# Antibody Fv variants against Gp01

Target, Gp01: MLRSTMKEGQTMTQSGIDWREVLFDLRRLDLMPKDVARELRGVISEAAVRAYTEEVREPSHVRGELILDLWCEKTGKRREDAPRRPLLLRSNPLARVVRA

Starting Fv, heavy chain (HC) and light chain (LC), each numbered sequentially: VH: DVQLQESGPSLVKPSQTLSLTCSVTGDTVSSGWWSWIRKFPGNRLEYMGYVLFYGLTSYNPSLKSRISITRDTSKNQYYLDLNSVTTEDTATYYCANWAFGYWGQGTLVTVSA VL: DIVLTQSPATLSVTPGNSVSLSCRASQSVSTVFHWYQQKSHESPRLLIKAASTRDSGIPSRFSGSGSGTDFTLSINSVETEDFGMYFCQQNRGLTRTFGGGTKLEIK

Computed backbone of the complex, before any changes:
Amino acid sequence: MLRSTMKEGQTMTQSGIDWREVLFDLRRLDLMPKDVARELRGVISEAAVRAYTEEVREPSHVRGELILDLWCEKTGKRREDAPRRPLLLRSNPLARVVRA
Amino acid sequence: DVQLQESGPSLVKPSQTLSLTCSVTGDTVSSGWWSWIRKFPGNRLEYMGYVLFYGLTSYNPSLKSRISITRDTSKNQYYLDLNSVTTEDTATYYCANWAFGYWGQGTLVTVSA
Amino acid sequence: DIVLTQSPATLSVTPGNSVSLSCRASQSVSTVFHWYQQKSHESPRLLIKAASTRDSGIPSRFSGSGSGTDFTLSINSVETEDFGMYFCQQNRGLTRTFGGGTKLEIK
């Protein structure tokens, strides 16, 4: 679990979608990567779904929108409730990590 | 807020094509899952199909040879065309967004000679 | 297609009493399963999503349970505003399907 940390001169902002967790929600519903690919009419291959789940790469915006639509349809969750990861923003050279 | 509104004829003759429009405000039809559902006399609901933001469609197999769902992103509308209708197609037709909360008010279409 | 069978078709209840509505799927839908309410002259309203999660604004007297093939909607202490049609729906299969509905009416 990633802890959010706030330090002077540095802020944490909400990062993009946690694609691994989105796809695991589907897997918990017995939608394996092959099932996800089938539901999306092959626009996203089984291999690509596995790569997103294993965090080898992230989906493009277009593919991400398809995955989110499927996730909403299958889980009943709202789009705004999709899992997200914190994103550490780089600050000026006065970053606390250097001084600590 | 997302709002959906069905429009089109309330009376269609057998063998003709039933054509309905869903006008959407508060969201864009260029993204999301946009569906048609109908409710028959006697309260039976039937899922008819959907269109996605890439124009991908999925239709109920019972309707596949007769149904077409399309969209026009410039007008923010999507459409139902049901060919070769019979009196058994008399129903209240709803457009709905896939996220479980957005339904139009419904429009009754009667098919009779 | 996955067939959803709702029972009973009609359920008569005196306000204040509790009821349970049943929906059975012809094959497993896991929890990709939802409940809708439709009152006269209204569009359907989502009540319960993912088998057991109340949608926003739904009173706590509504609850859902089940997974796989057998699902139950429970209404504790039915109020007069609760009368109407209740439909189950599944999205696990390639084609979304609805149950035939249960009419909840005043006894």

All structures and binding outcomes here were computed by modelling each variant with the target, and none was measured.

## The light chain beside target L29 to L31

The first variant carried LC R92K, in CDR-L3. The arginine had hydrogen-bonded to the backbone of target L29 and D30 and rested against L31, with its positive charge close to target R38. The binder was predicted to bind far more readily, and this variant became the current lead. The lysine lay along target D30 and L31, without those hydrogen bonds or the close approach to R38. LC L94 now reached target R38, and HC L56 met target L40 and R41, although LC N91 lost its bond to the target E73 backbone. Lysine probably kept a useful reach while easing repulsion.

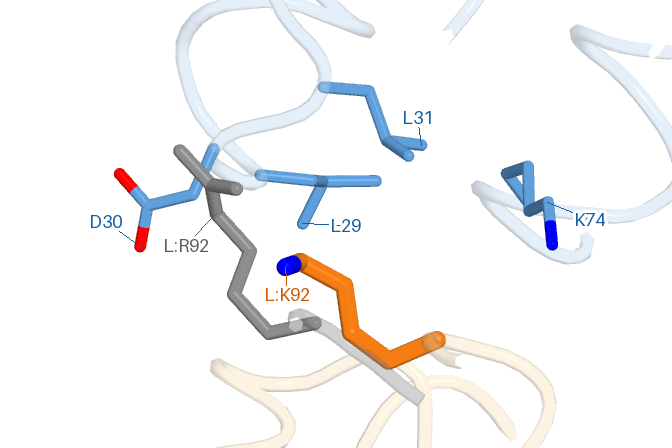
LC R92K beside target L29, D30, L31 and K74, with the old side chain in gray, the new one in orange and target residues in blue. Dashes in these pictures mark polar contacts in a single prediction; some don't hold up in repeat predictions, and the text doesn't count them.

LC K92S shortened the side chain that lay along target D30 and L31. The computed binding outlook was strongly negative, and the lysine stayed. Serine only grazed target K74, while LC S30 lost target L29 and LC L94 lost target E39. It was probably too short to fill this edge of the interface.

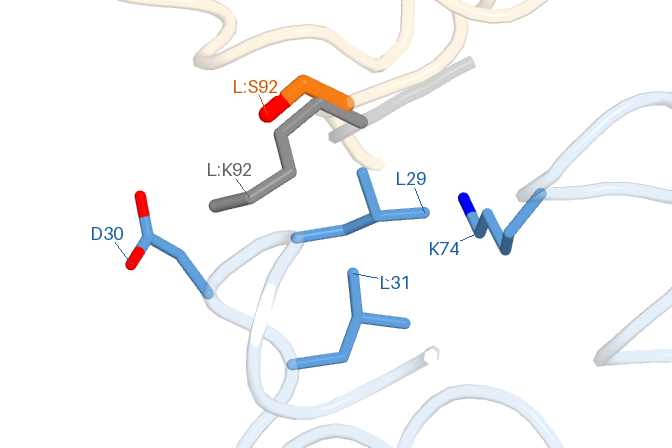
LC K92S with target L29, D30, L31 and K74.

In CDR-L1, LC S30W replaced a serine that sat against target L29. Predicted engagement fell sharply relative to the current lead, and the change was dropped. The variant could not be placed reliably on the target, so its contacts offered no explanation. The large indole ring may have lacked room.

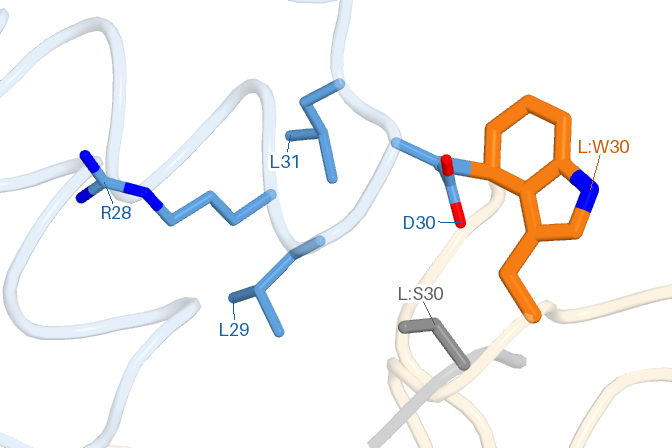
LC S30W with target R28, L29, D30 and L31.

## CDR-H1 and the other loops around the target helices

HC G32D added an acidic side chain in CDR-H1, where glycine made a backbone hydrogen bond to target D69. The binder was expected to bind much less readily, so the glycine was kept. No dependable binding arrangement emerged. An aspartate so near D69 could have been repelled, or the loop may have needed glycine's small size and flexibility.

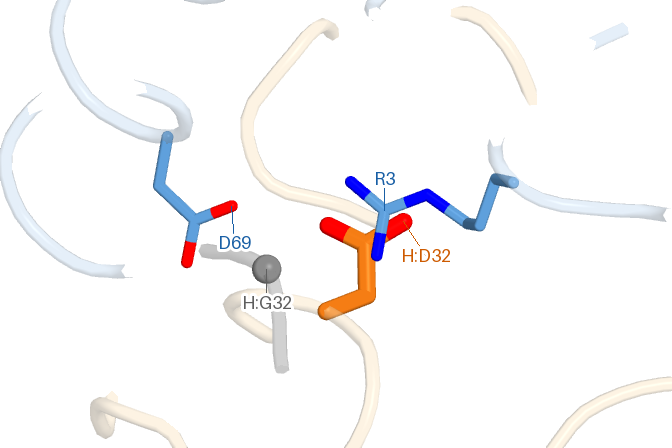
HC G32D, laid onto the earlier design's pose, with target R3 and D69.

LC L94F exchanged the CDR-L3 leucine touching target R38 and E39 for an aromatic residue. The predicted outlook was about neutral, and the current lead stood. Phenylalanine contacted R38 but no longer E39. Either nonpolar side chain seemed able to lie against the long arginine.

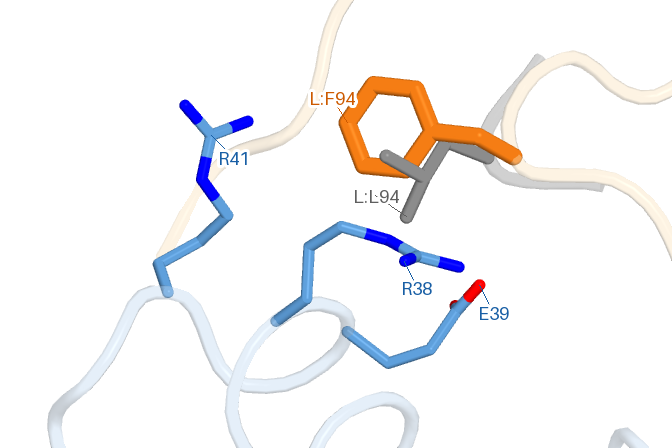
LC L94F with target R38, E39 and R41.

HC W33N replaced the CDR-H1 tryptophan that covered target D69, L70 and E73 on one helix. Modelled engagement stayed roughly steady, and the change was not carried forward. Asparagine hydrogen-bonded to D69 and the binder shifted, bringing HC W98 onto target D69 and L70 and HC F53 onto target R3. HC G32 lost its bond to D69. The repositioned W98 may have made up for the missing ring.

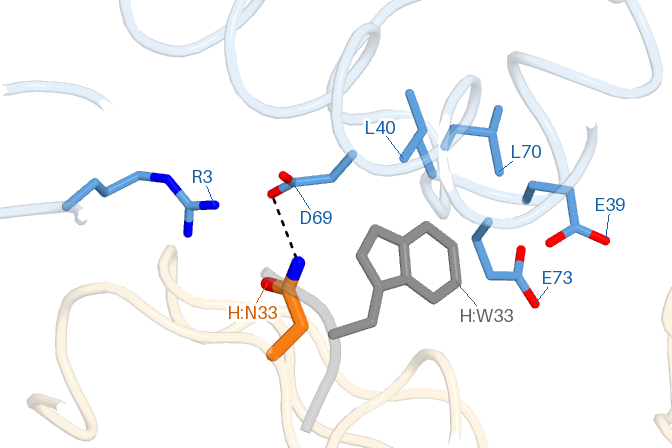
HC W33N with target R3, E39, L40, D69, L70 and E73.

LC T31Y enlarged a CDR-L1 threonine that only brushed target L29. Binding was predicted to be much weaker, and the threonine remained. The modelled placement was too uncertain to read contacts from. As at LC 30, a bulky ring may have crowded the loop, so a light contact need not have meant spare room.

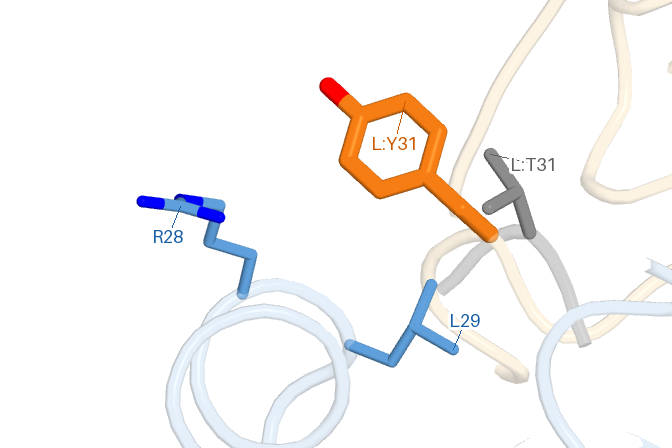
LC T31Y with target R28 and L29.

LC L94E put a negative charge in place of the leucine lying against target R38 and E39. The computed outlook was negative, and the leucine was retained. Glutamate formed a salt bridge with R38, and LC N91 regained its bond to the target E73 backbone, but HC L56 lost target L40. Since leucine and phenylalanine fared alike, nonpolar contact was probably worth more here than a charge pair, especially with the acidic E39 next door.

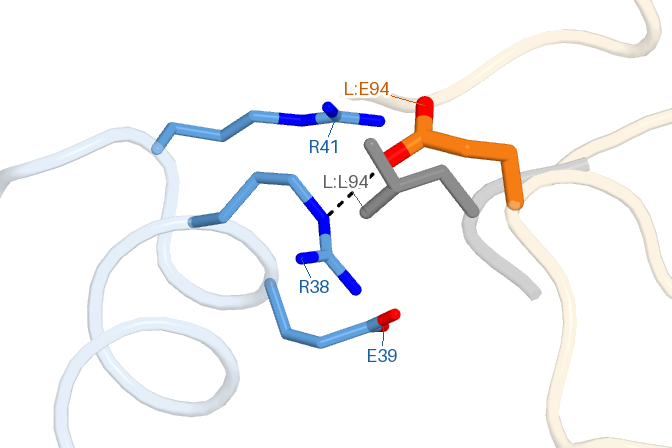
LC L94E with target R38, E39 and R41.

In CDR-H2, HC T57Y altered a residue whose backbone hydrogen-bonded to target R41. Predicted engagement was essentially unchanged, leaving the current lead in place. Tyrosine kept the same bond. Nearby, HC L52 reached target D69, and HC L56 traded target L40 for L66. A contact made through the main chain presumably depended little on the side chain.

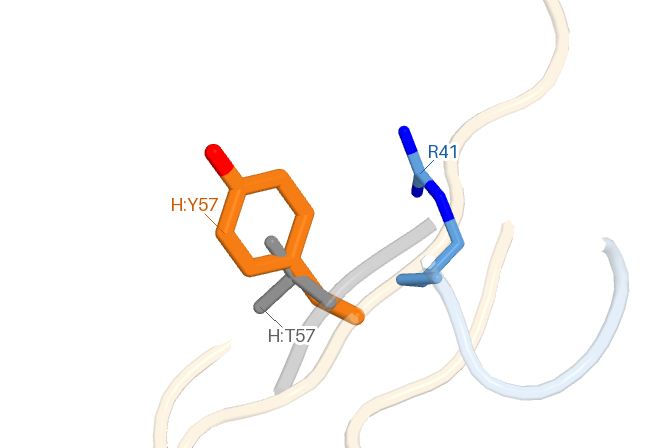
HC T57Y with target R41.

HC W33Y put a smaller aromatic residue where tryptophan covered target D69, L70 and E73. The binder was predicted to bind more readily, and this variant became the current lead. Tyrosine touched the same residues. HC Y54 gained contact with target E65, while HC F53 came away from target V62, E65 and L66. These contacts did not clearly explain the gain, though the smaller ring may have sat more comfortably on the helix while keeping the coverage that asparagine had given up.

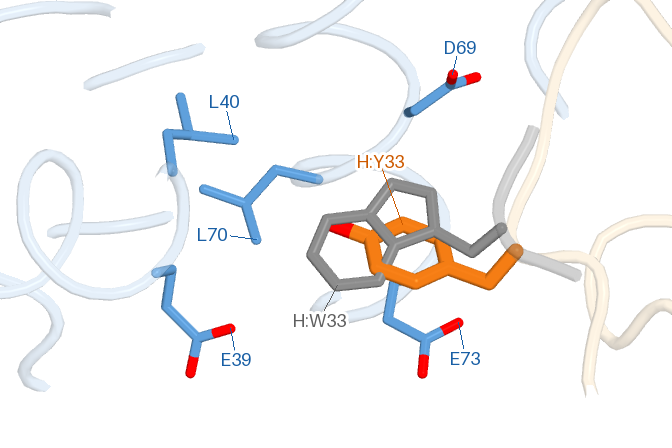
HC W33Y with target E39, L40, D69, L70 and E73.

## CDR-L3 at target E73 and CDR-H2 at target R41

LC N91S shortened a CDR-L3 asparagine that hydrogen-bonded to target E73 and made a backbone bond to target K74. The modelled outlook was roughly neutral, and the asparagine stayed. Serine kept only the bond to K74. HC F53 returned to target V62 and E65, HC L52 met target L66, and HC Y54 left E65. The bond to E73 appeared dispensable, or was offset by these adjustments.

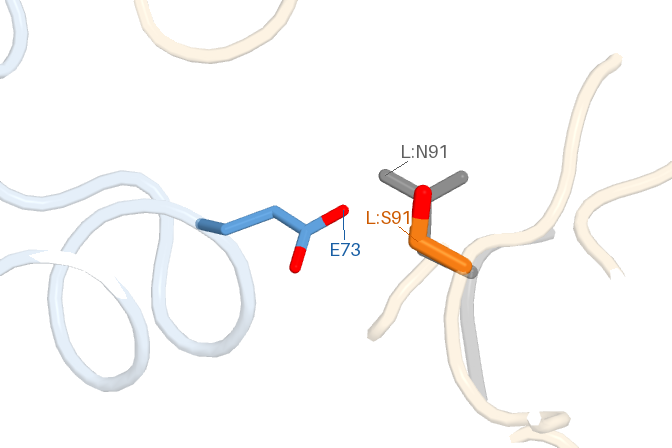
LC N91S with target E73.

LC R96Y replaced a CDR-L3 arginine that formed salt bridges with target E39 and E73 and lay near the positive target K74. Predicted engagement strengthened, and the variant became the current lead. Tyrosine both hydrogen-bonded to E73 and rested against it, and LC N91 bonded to the E73 backbone again. A neutral ring with a hydroxyl probably satisfied the glutamate without repelling K74, which seemed to outweigh the lost salt bridges.

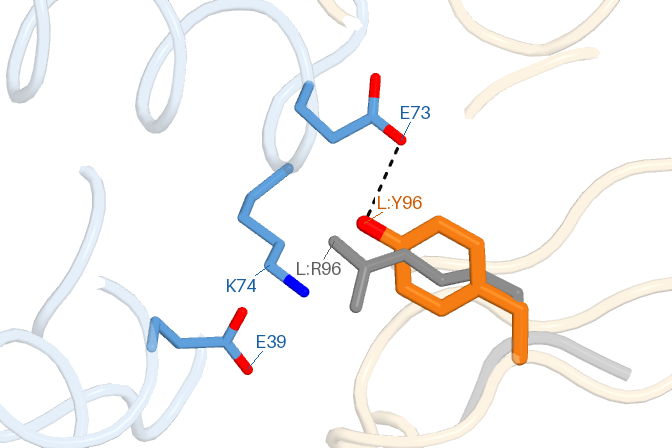
LC R96Y with target E39, E73 and K74.

LC N91Y placed a ring where asparagine bonded to the target E73 backbone and, through its own backbone, to target K74. The binder was expected to bind far less readily, and the change was set aside. Tyrosine kept the bond to K74 and leaned against that residue, but lost E73. The binder shifted, with HC F53 meeting target V62, E65 and L66 and HC Y54 leaving E65. Because serine had lost its hold on E73 at no clear cost, bulk was the likelier problem.

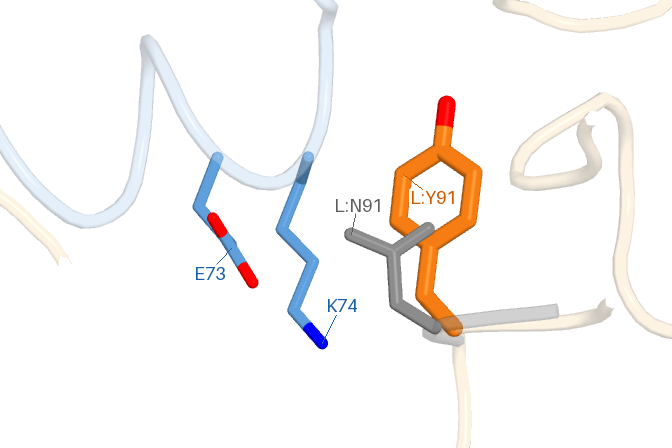
LC N91Y with target E73 and K74.

LC K92 and its neighbours were left as they were in the next variant, LC N91K, which put a long basic side chain in place of the asparagine bonded to target E73 and K74. The predicted outlook was strongly negative, so the current lead stood. Modelling gave no trustworthy placement. Together with the serine and tyrosine results, this suggested a site with room only for small residues, and repulsion from K74 may have added to the cost.

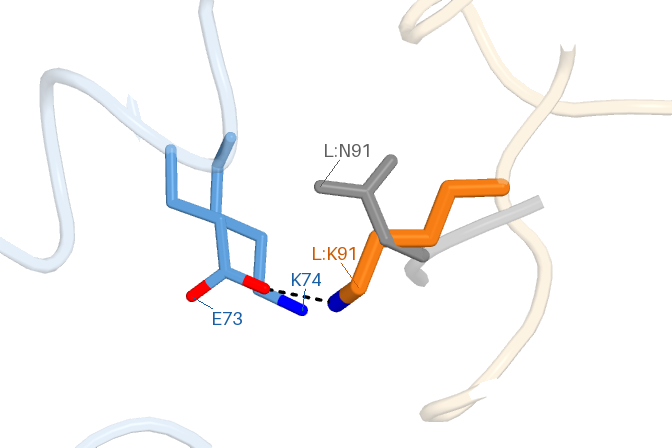
LC N91K with target E73 and K74.

HC S58G removed a CDR-H2 side chain that made only slight contact with target R41. Computed engagement held about steady, and the change was not adopted. Glycine was just as marginal to R41, although HC Y50 gained a hydrogen bond to that arginine. The serine side chain probably contributed little.

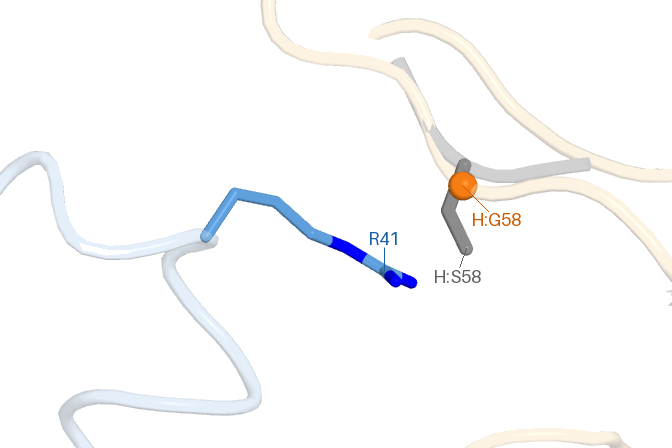
HC S58G with target R41.

LC Y96N replaced the tyrosine that lay against target E73 and hydrogen-bonded to it. The binder was predicted to bind much less readily, and the tyrosine was kept. Asparagine scarcely reached E73. HC F53 again met target V62, E65 and L66, and HC Y54 left E65. Both arginine and tyrosine had been long enough to engage E73, so removing the positive charge apparently helped only if that reach was preserved.

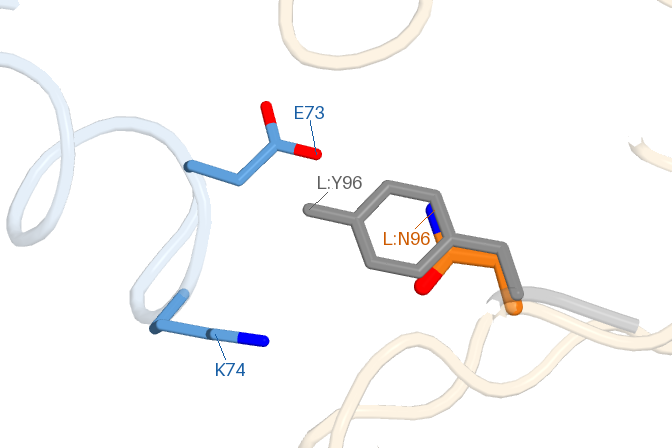
LC Y96N with target E73 and K74.

## The resulting interface

The best design overall combined LC R92K, HC W33Y and LC R96Y. It was predicted to bind far better than the starting Fv, and its interface was modelled with confidence.

Final sequence: VH: DVQLQESGPSLVKPSQTLSLTCSVTGDTVSSGYWSWIRKFPGNRLEYMGYVLFYGLTSYNPSLKSRISITRDTSKNQYYLDLNSVTTEDTATYYCANWAFGYWGQGTLVTVSA VL: DIVLTQSPATLSVTPGNSVSLSCRASQSVSTVFHWYQQKSHESPRLLIKAASTRDSGIPSRFSGSGSGTDFTLSINSVETEDFGMYFCQQNKGLTYTFGGGTKLEIK

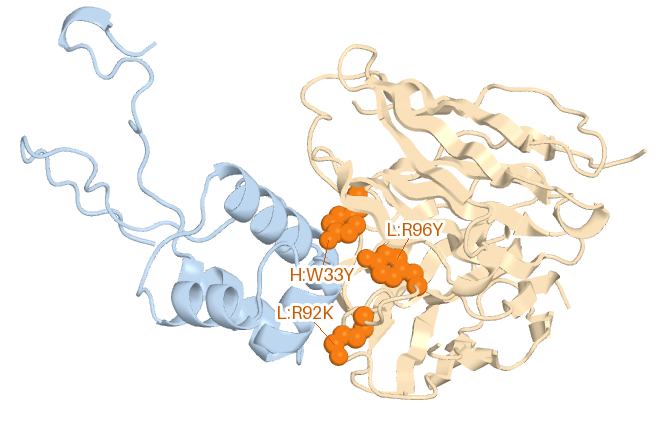
The whole final complex, with the target in pale blue, the binder in pale orange and the side chains that differ from the start as orange spheres.

The predictions favored an interface centred on target D69, L70, E73 and K74. Tyrosine suited HC 33, where it covered the helix, and LC 96, where it reached E73 without bringing a positive charge near K74. LC 91 called for a small polar residue, either asparagine or serine. At the neighbouring edge, lysine at LC 92 was preferred for lying along target D30 and L31, and leucine or phenylalanine at LC 94 for contact with target R38. Backbone bonds from HC G32 to target D69 and from HC 57 to target R41 supported the site, and HC 57 and 58 each tolerated the substitution tried.

The predictions disfavored large rings at LC 30, 31 and 91, lysine at LC 91, acidic residues at HC 32 and LC 94, and short side chains at LC 92 and 96. Overall, they favored side chains of the right length and bulk over added salt bridges on this surface of mixed charges.